Engineer: The target is a GerMN domain-containing protein from Streptomyces.

Target sequence: MLGAALVACGVQPTGVIDAGEPASGLTRGMRLYYASDTGLRAVPVLDRESGSLDAVMKLLAQGPTAAERREGLTTLLHAPSGYAVTGDGPRVTVELEGPYWAEARDQVTGQLVCTLASFQSVSEAEVRADDVEVTISPGEGPDLGPLRCAEYLDG

Starting minibinder: QKELDEAIAFFKKQIKQGPGGVKKQLRRQMKYFERYLERKLKKAKDKEKKKSLKSYIKTVKKLLKKLDQ

In silico complex, binder last:
Amino acid sequence: MLGAALVACGVQPTGVIDAGEPASGLTRGMRLYYASDTGLRAVPVLDRESGSLDAVMKLLAQGPTAAERREGLTTLLHAPSGYAVTGDGPRVTVELEGPYWAEARDQVTGQLVCTLASFQSVSEAEVRADDVEVTISPGEGPDLGPLRCAEYLDG
Amino acid sequence: QKELDEAIAFFKKQIKQGPGGVKKQLRRQMKYFERYLERKLKKAKDKEKKKSLKSYIKTVKKLLKKLDQ
């Protein structure tokens, strides 16, 4: 008896604007990680430009939106012009021309590691965020890593 | 140098606007930056560059005191 009701739904392909936003790239499902009073917090990237590792680094440096700042989020990432970020499957390398100004345990390091892991997990087939390893290679001082996002999450 | 000015501006902004719970980590970043400036001062040979680096170090020390207030 239920089959007839489906035809009566009256879905007309022309009369209703099916005008949701066009599907953006694969990265719309990723998360940005920002610092807070209680540790790292993840927010959805939504409509922000996130189509490359470079774009994601810029978002982290720009910091959270006004609404996200009102919720207590900030960025601790100072992104000077002298960096490069590259990804290869589950491995990400952040190269800096200068020193790295934080320790592996700091929230700013977690912002990098967790955000880049999220990007790789949505942009690379069969890459899980938990398996992403981030290495920070400064121009001065020792490399940090490999680092995994789980190291920065409570629980 | 322009990079140093940008770093100082970033630290000033975070001291003014940042959440209180990240002060410890911000202090650590500023201490690493101070250490970086001190290494550059050791390597510097030009007297005017030395004077400039000493001025940046003095500014960072002031910001560290302000952060602790």

Analyst: All structures and outcomes here are computed predictions, untested by experiment.

Engineer: Does Arg28→Lys in the binder improve binding, or is it a liability?

Analyst: Neither; it's predicted to be neutral. Lysine keeps this helix 2 position's salt bridges to target Glu103 and Asp106, suggesting either positive side chain serves. The starting design remains the current lead.

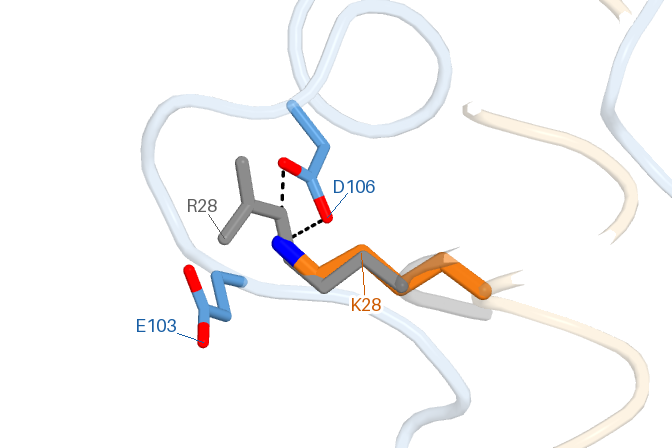
Arg28→Lys beside target Glu103 and Asp106, with the old side chain gray, the new one orange and target residues blue. Here and below, any dashes link polar atoms that lie close in one sampled model; a bond that most other predictions lack is treated as absent in the text.

Engineer: What do Phe11→Thr and Gly20→Tyr do to affinity?

Analyst: They reduce predicted affinity. In helix 1, Phe11 rests against target Trp101, whereas threonine finds no lasting contact. In the loop, Tyr20 keeps glycine's backbone hydrogen bond to target Asp37. Lost aromatic packing may matter, but the edits aren't separated.

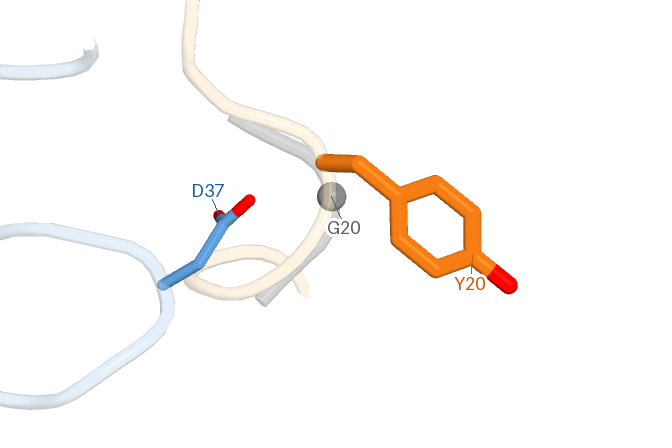
Gly20→Tyr beside target Asp37.

Engineer: Are Gln14→His and Arg28→Val harmful or helpful to the complex?

Analyst: Harmful, in the prediction. Histidine preserves the helix 1 hydrogen bonds to target Thr74 and the Thr75 backbone. Valine gives up both salt bridges and only grazes target Asp106, the likelier cost of the pair.

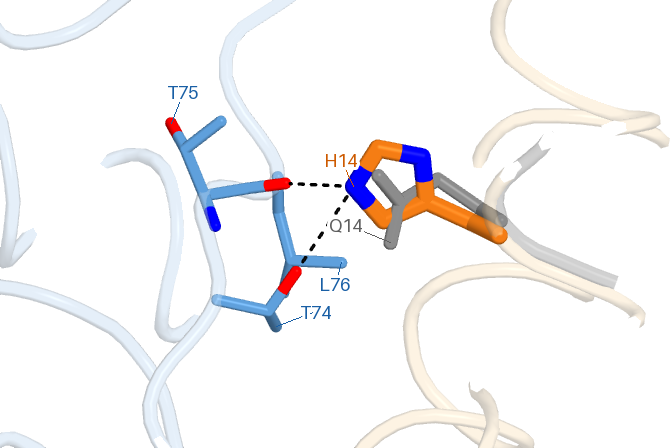
Gln14→His beside target Thr74, Thr75 and Leu76.

Engineer: Would the binder bind better or worse after Glu3→Tyr?

Analyst: Better, as modelled. Near the start of helix 1, glutamate only brushes target His78 and Ser81, while tyrosine settles against target Ala79, Gly82 and Trp101. The broad ring plausibly buries more surface, outweighing the binder loop's lost hydrogen bonds to target Asp37. This design becomes the current lead.

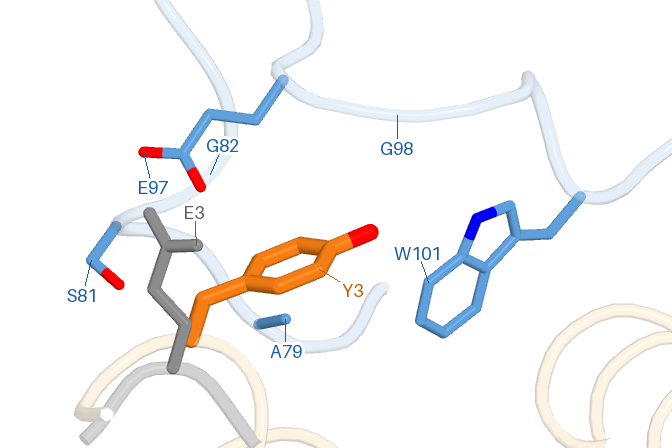
Glu3→Tyr near target Ala79, Gly82 and Trp101, with the old binder laid onto the new pose.

Engineer: Does Ala7→Gly improve binding, or is it a liability?

Analyst: Neither; predicted binding is similar, and alanine stays. Its methyl group on helix 1 meets target Trp101, while glycine only skims target His78 and Ala79. That small contact seems dispensable.

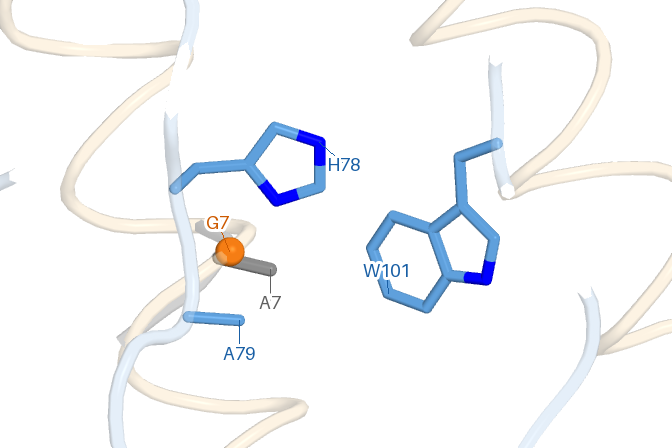
Ala7→Gly near target His78, Ala79 and Trp101.

Engineer: What happens to affinity with Phe10→Trp and Tyr36→Phe?

Analyst: It's expected to fall. On helix 1, tryptophan still covers target Leu76, Leu77 and His78, trading contact with Thr75 for a hydrogen bond to the Leu77 backbone. On helix 2, phenylalanine keeps tyrosine's contacts and adds target Trp101. These contacts don't readily explain the decline.

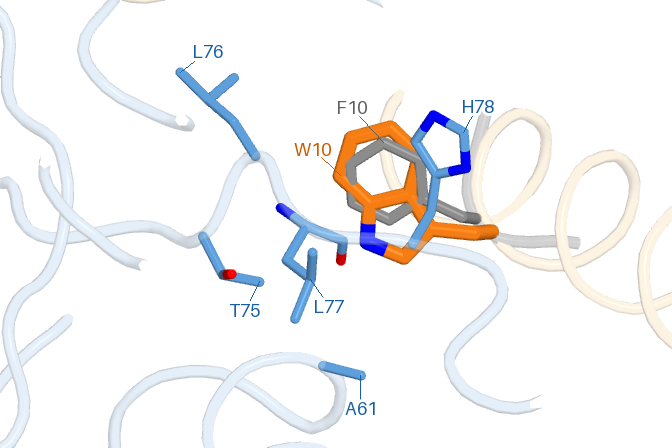
Phe10→Trp beside target Thr75, Leu76, Leu77 and His78.

Engineer: Do Gln17→Arg and Arg28→Leu harm or help the complex?

Analyst: They harm the modelled complex. Gln17 on helix 1 hydrogen-bonds to target Arg69, and arginine there puts two positive charges together instead. Leucine drops the salt bridge to target Asp106. Either could contribute.

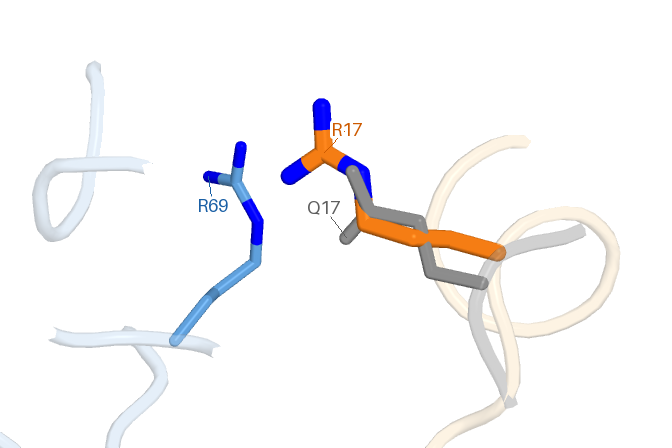
Gln17→Arg beside target Arg69.

Engineer: Would binding be better or worse with Arg28→Leu alone?

Analyst: Worse, by prediction. The salt bridge to target Asp106 disappears, and leucine finds no stable partner. Together with the lysine and valine designs, this suggests the acidic patch prefers a positive charge.

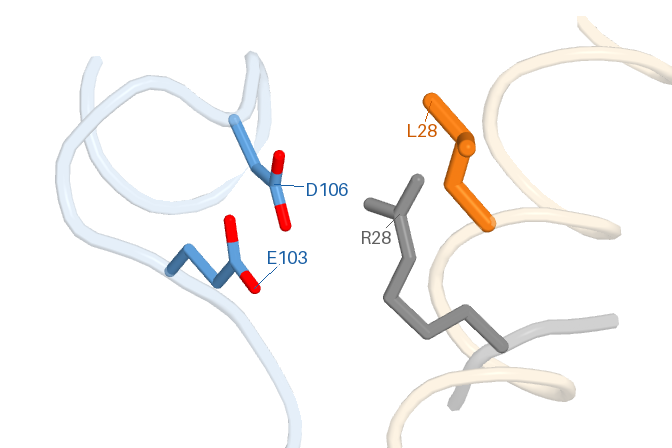
Arg28→Leu near target Glu103 and Asp106.

Engineer: Is Gln25→Met an improvement or a liability?

Analyst: A predicted liability. From helix 2, glutamine lies against target Leu76 and Gln107 and hydrogen-bonds to the latter's backbone. Methionine retains only the Leu76 contact, probably because it lacks the polar amide.

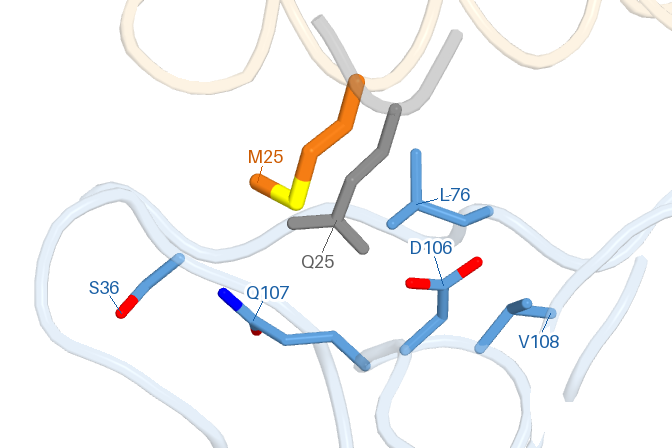
Gln25→Met near target Leu76 and Gln107.

Engineer: What does Glu6→Trp do to affinity?

Analyst: It lowers computed affinity. Glutamate on helix 1 hydrogen-bonds to the side chain and backbone of target Ser81. Tryptophan lies along target His78, Ala79 and Pro80 without those bonds, and its bulk apparently doesn't compensate.

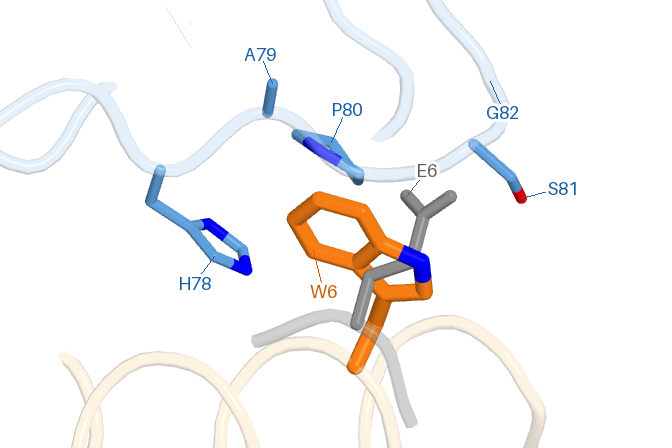
Glu6→Trp near target His78, Ala79, Pro80 and Ser81.

Engineer: Is Gln25→His harmful or helpful?

Analyst: Very harmful, as modelled. Histidine still touches target Leu76, but hydrogen-bonds to the Gln107 side chain instead of its backbone and no longer nestles against it. Binder Tyr3 also loses some packing. The rigid ring may fit poorly where the flexible amide sits.

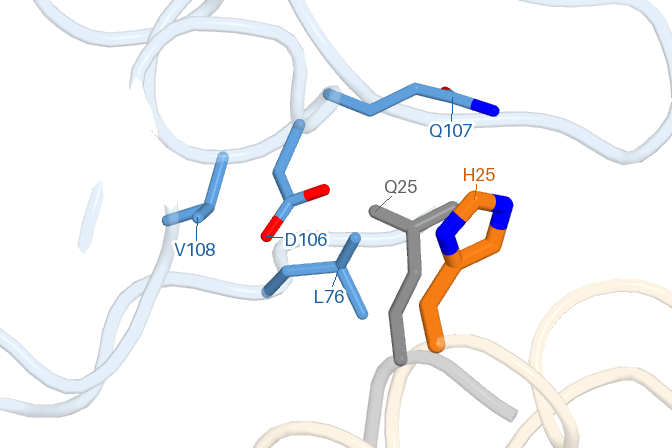
Gln25→His near target Leu76 and Gln107.

Engineer: Would the binder do better or worse after Tyr3→Lys?

Analyst: Worse, the prediction says. Lysine forms a salt bridge with target Glu97 but abandons the ring's contacts with target Ala79, Gly82 and Trp101. Aromatic packing seems more valuable here than either charge.

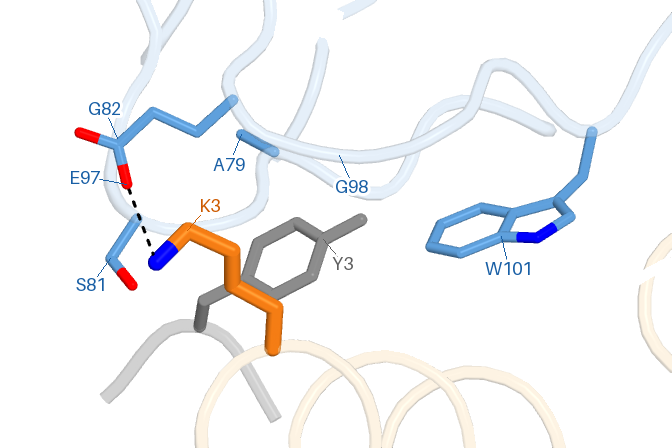
Tyr3→Lys near target Ala79, Gly82, Glu97 and Trp101.

Engineer: Do Gln14→Tyr and Gln17→Trp improve binding, or are they a liability?

Analyst: They're a liability for predicted binding. The glutamines hydrogen-bond to target Thr74, Thr75 and Arg69, whereas the rings merely lean on Thr75 and Arg69. This patch may prefer hydrogen-bonding partners, though neither edit is isolated.

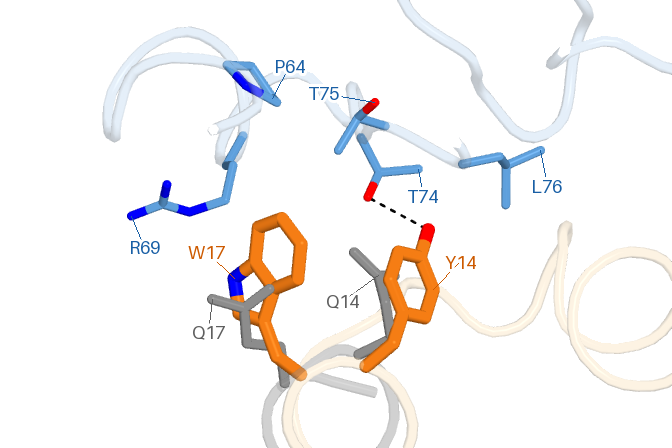
Gln14→Tyr and Gln17→Trp near target Arg69, Thr74 and Thr75.

Engineer: What do Phe33→Met and Leu37→Phe do to affinity?

Analyst: They raise predicted affinity greatly, and both enter the current lead. On helix 2, methionine meets target Trp101 as phenylalanine does, and position 37 has no lasting target contact before or after, so local contacts don't explain the gain. Binder Tyr3 shifts from target Ala79 and Gly82 to Pro80 and Gly98, hydrogen-bonding to the Gly98 backbone. The pair may repack the binder and adjust how it sits.

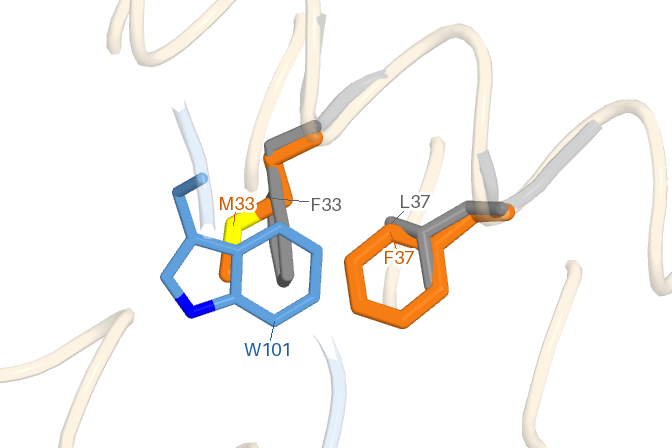
Phe33→Met and Leu37→Phe near target Trp101, with the old binder laid onto the new pose.

Engineer: Is Leu4→Tyr harmful or helpful to the complex?

Analyst: Helpful, by prediction, so it joins the current lead. Both side chains reach target Trp101 from helix 1, but with tyrosine, binder Phe37 touches it too. A fuller aromatic enclosure of that tryptophan could explain the gain.

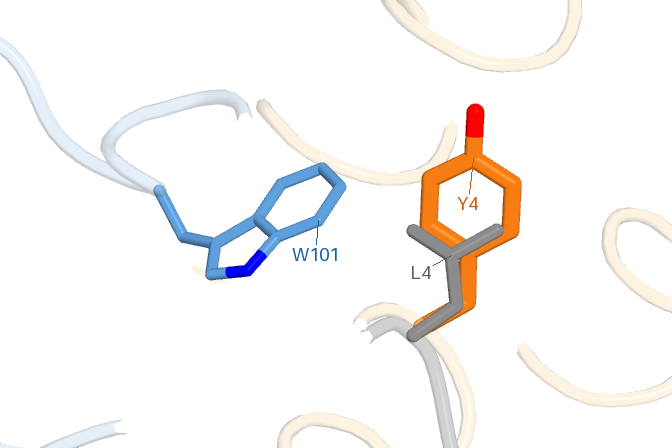
Leu4→Tyr beside target Trp101.

Engineer: Would binding be better or worse after Gln25→Glu?

Analyst: Worse, as computed. In the current lead, glutamine contacts target Leu76 and Gln107 without its earlier backbone bond. Glutamate keeps the Leu76 contact and swaps packing against Gln107 for a hydrogen bond, but brings negative charge near target Asp106. With methionine and histidine also faring worse, glutamine's shape and neutral polarity seem to matter more than any single bond.

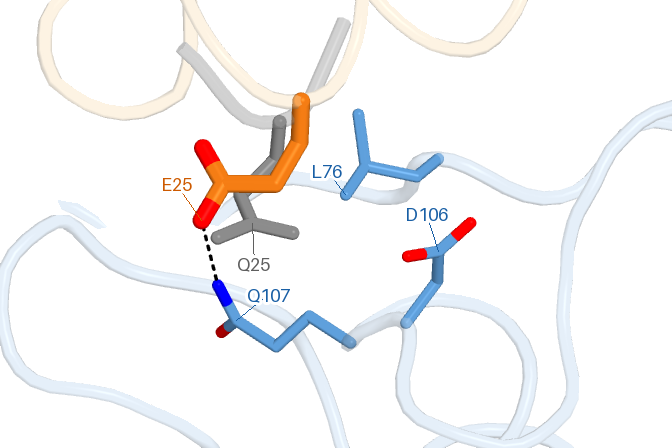
Gln25→Glu near target Leu76, Asp106 and Gln107.

Engineer: Are Leu26→Ile and Phe37→Glu an improvement or a liability?

Analyst: A large predicted liability. On helix 2, isoleucine maintains leucine's contact with target Leu76, while glutamate loses phenylalanine's contact with target Trp101. A charge in that hydrophobic cluster is the likelier cause, but isoleucine may share the blame.

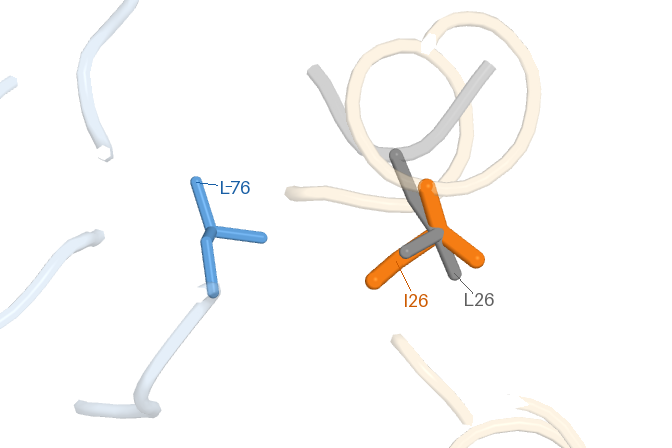
Leu26→Ile beside target Leu76.

Engineer: Which design is best overall?

Analyst: The one carrying Glu3→Tyr, Leu4→Tyr, Phe33→Met and Leu37→Phe. It's predicted to bind far better than the start, with a confidently modelled interface.

Final sequence: QKYYDEAIAFFKKQIKQGPGGVKKQLRRQMKYMERYFERKLKKAKDKEKKKSLKSYIKTVKKLLKKLDQ

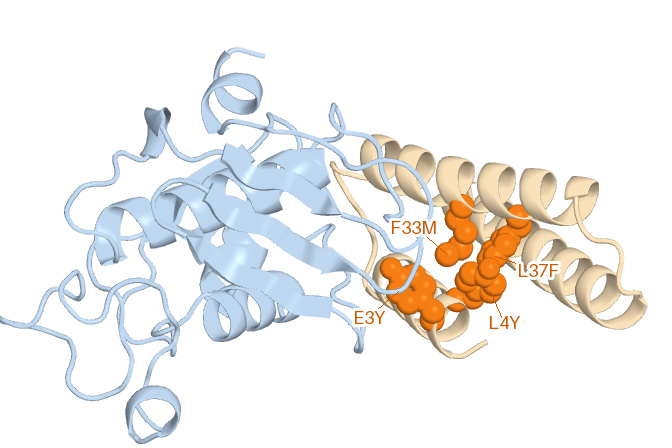
The whole final complex, with the target pale blue, the binder pale orange and side chains that differ from the start as orange spheres.

Engineer: What does this target want from a binder?

Analyst: The predictions favor surrounding target Trp101 with aromatic and hydrophobic side chains from both helices: binder Tyr3, Tyr4, Tyr32, Met33, Tyr36 and Phe37. A second hydrophobic patch, around target Leu76, takes binder Phe10, Val22 and Leu26.

Around these patches, they favor matched polar residues on the binder: arginine or lysine at 28 facing target Glu103 and Asp106, glutamine at 25 beside target Gln107, and glutamate at 6 for target Ser81.

They disfavor trading those polar residues for hydrophobic ones, putting histidine or glutamate at 25, or replacing the ring at 3 with a charge. Less certainly, since the evidence comes from paired edits, they also disfavor an acid at 37 and a positive charge facing target Arg69.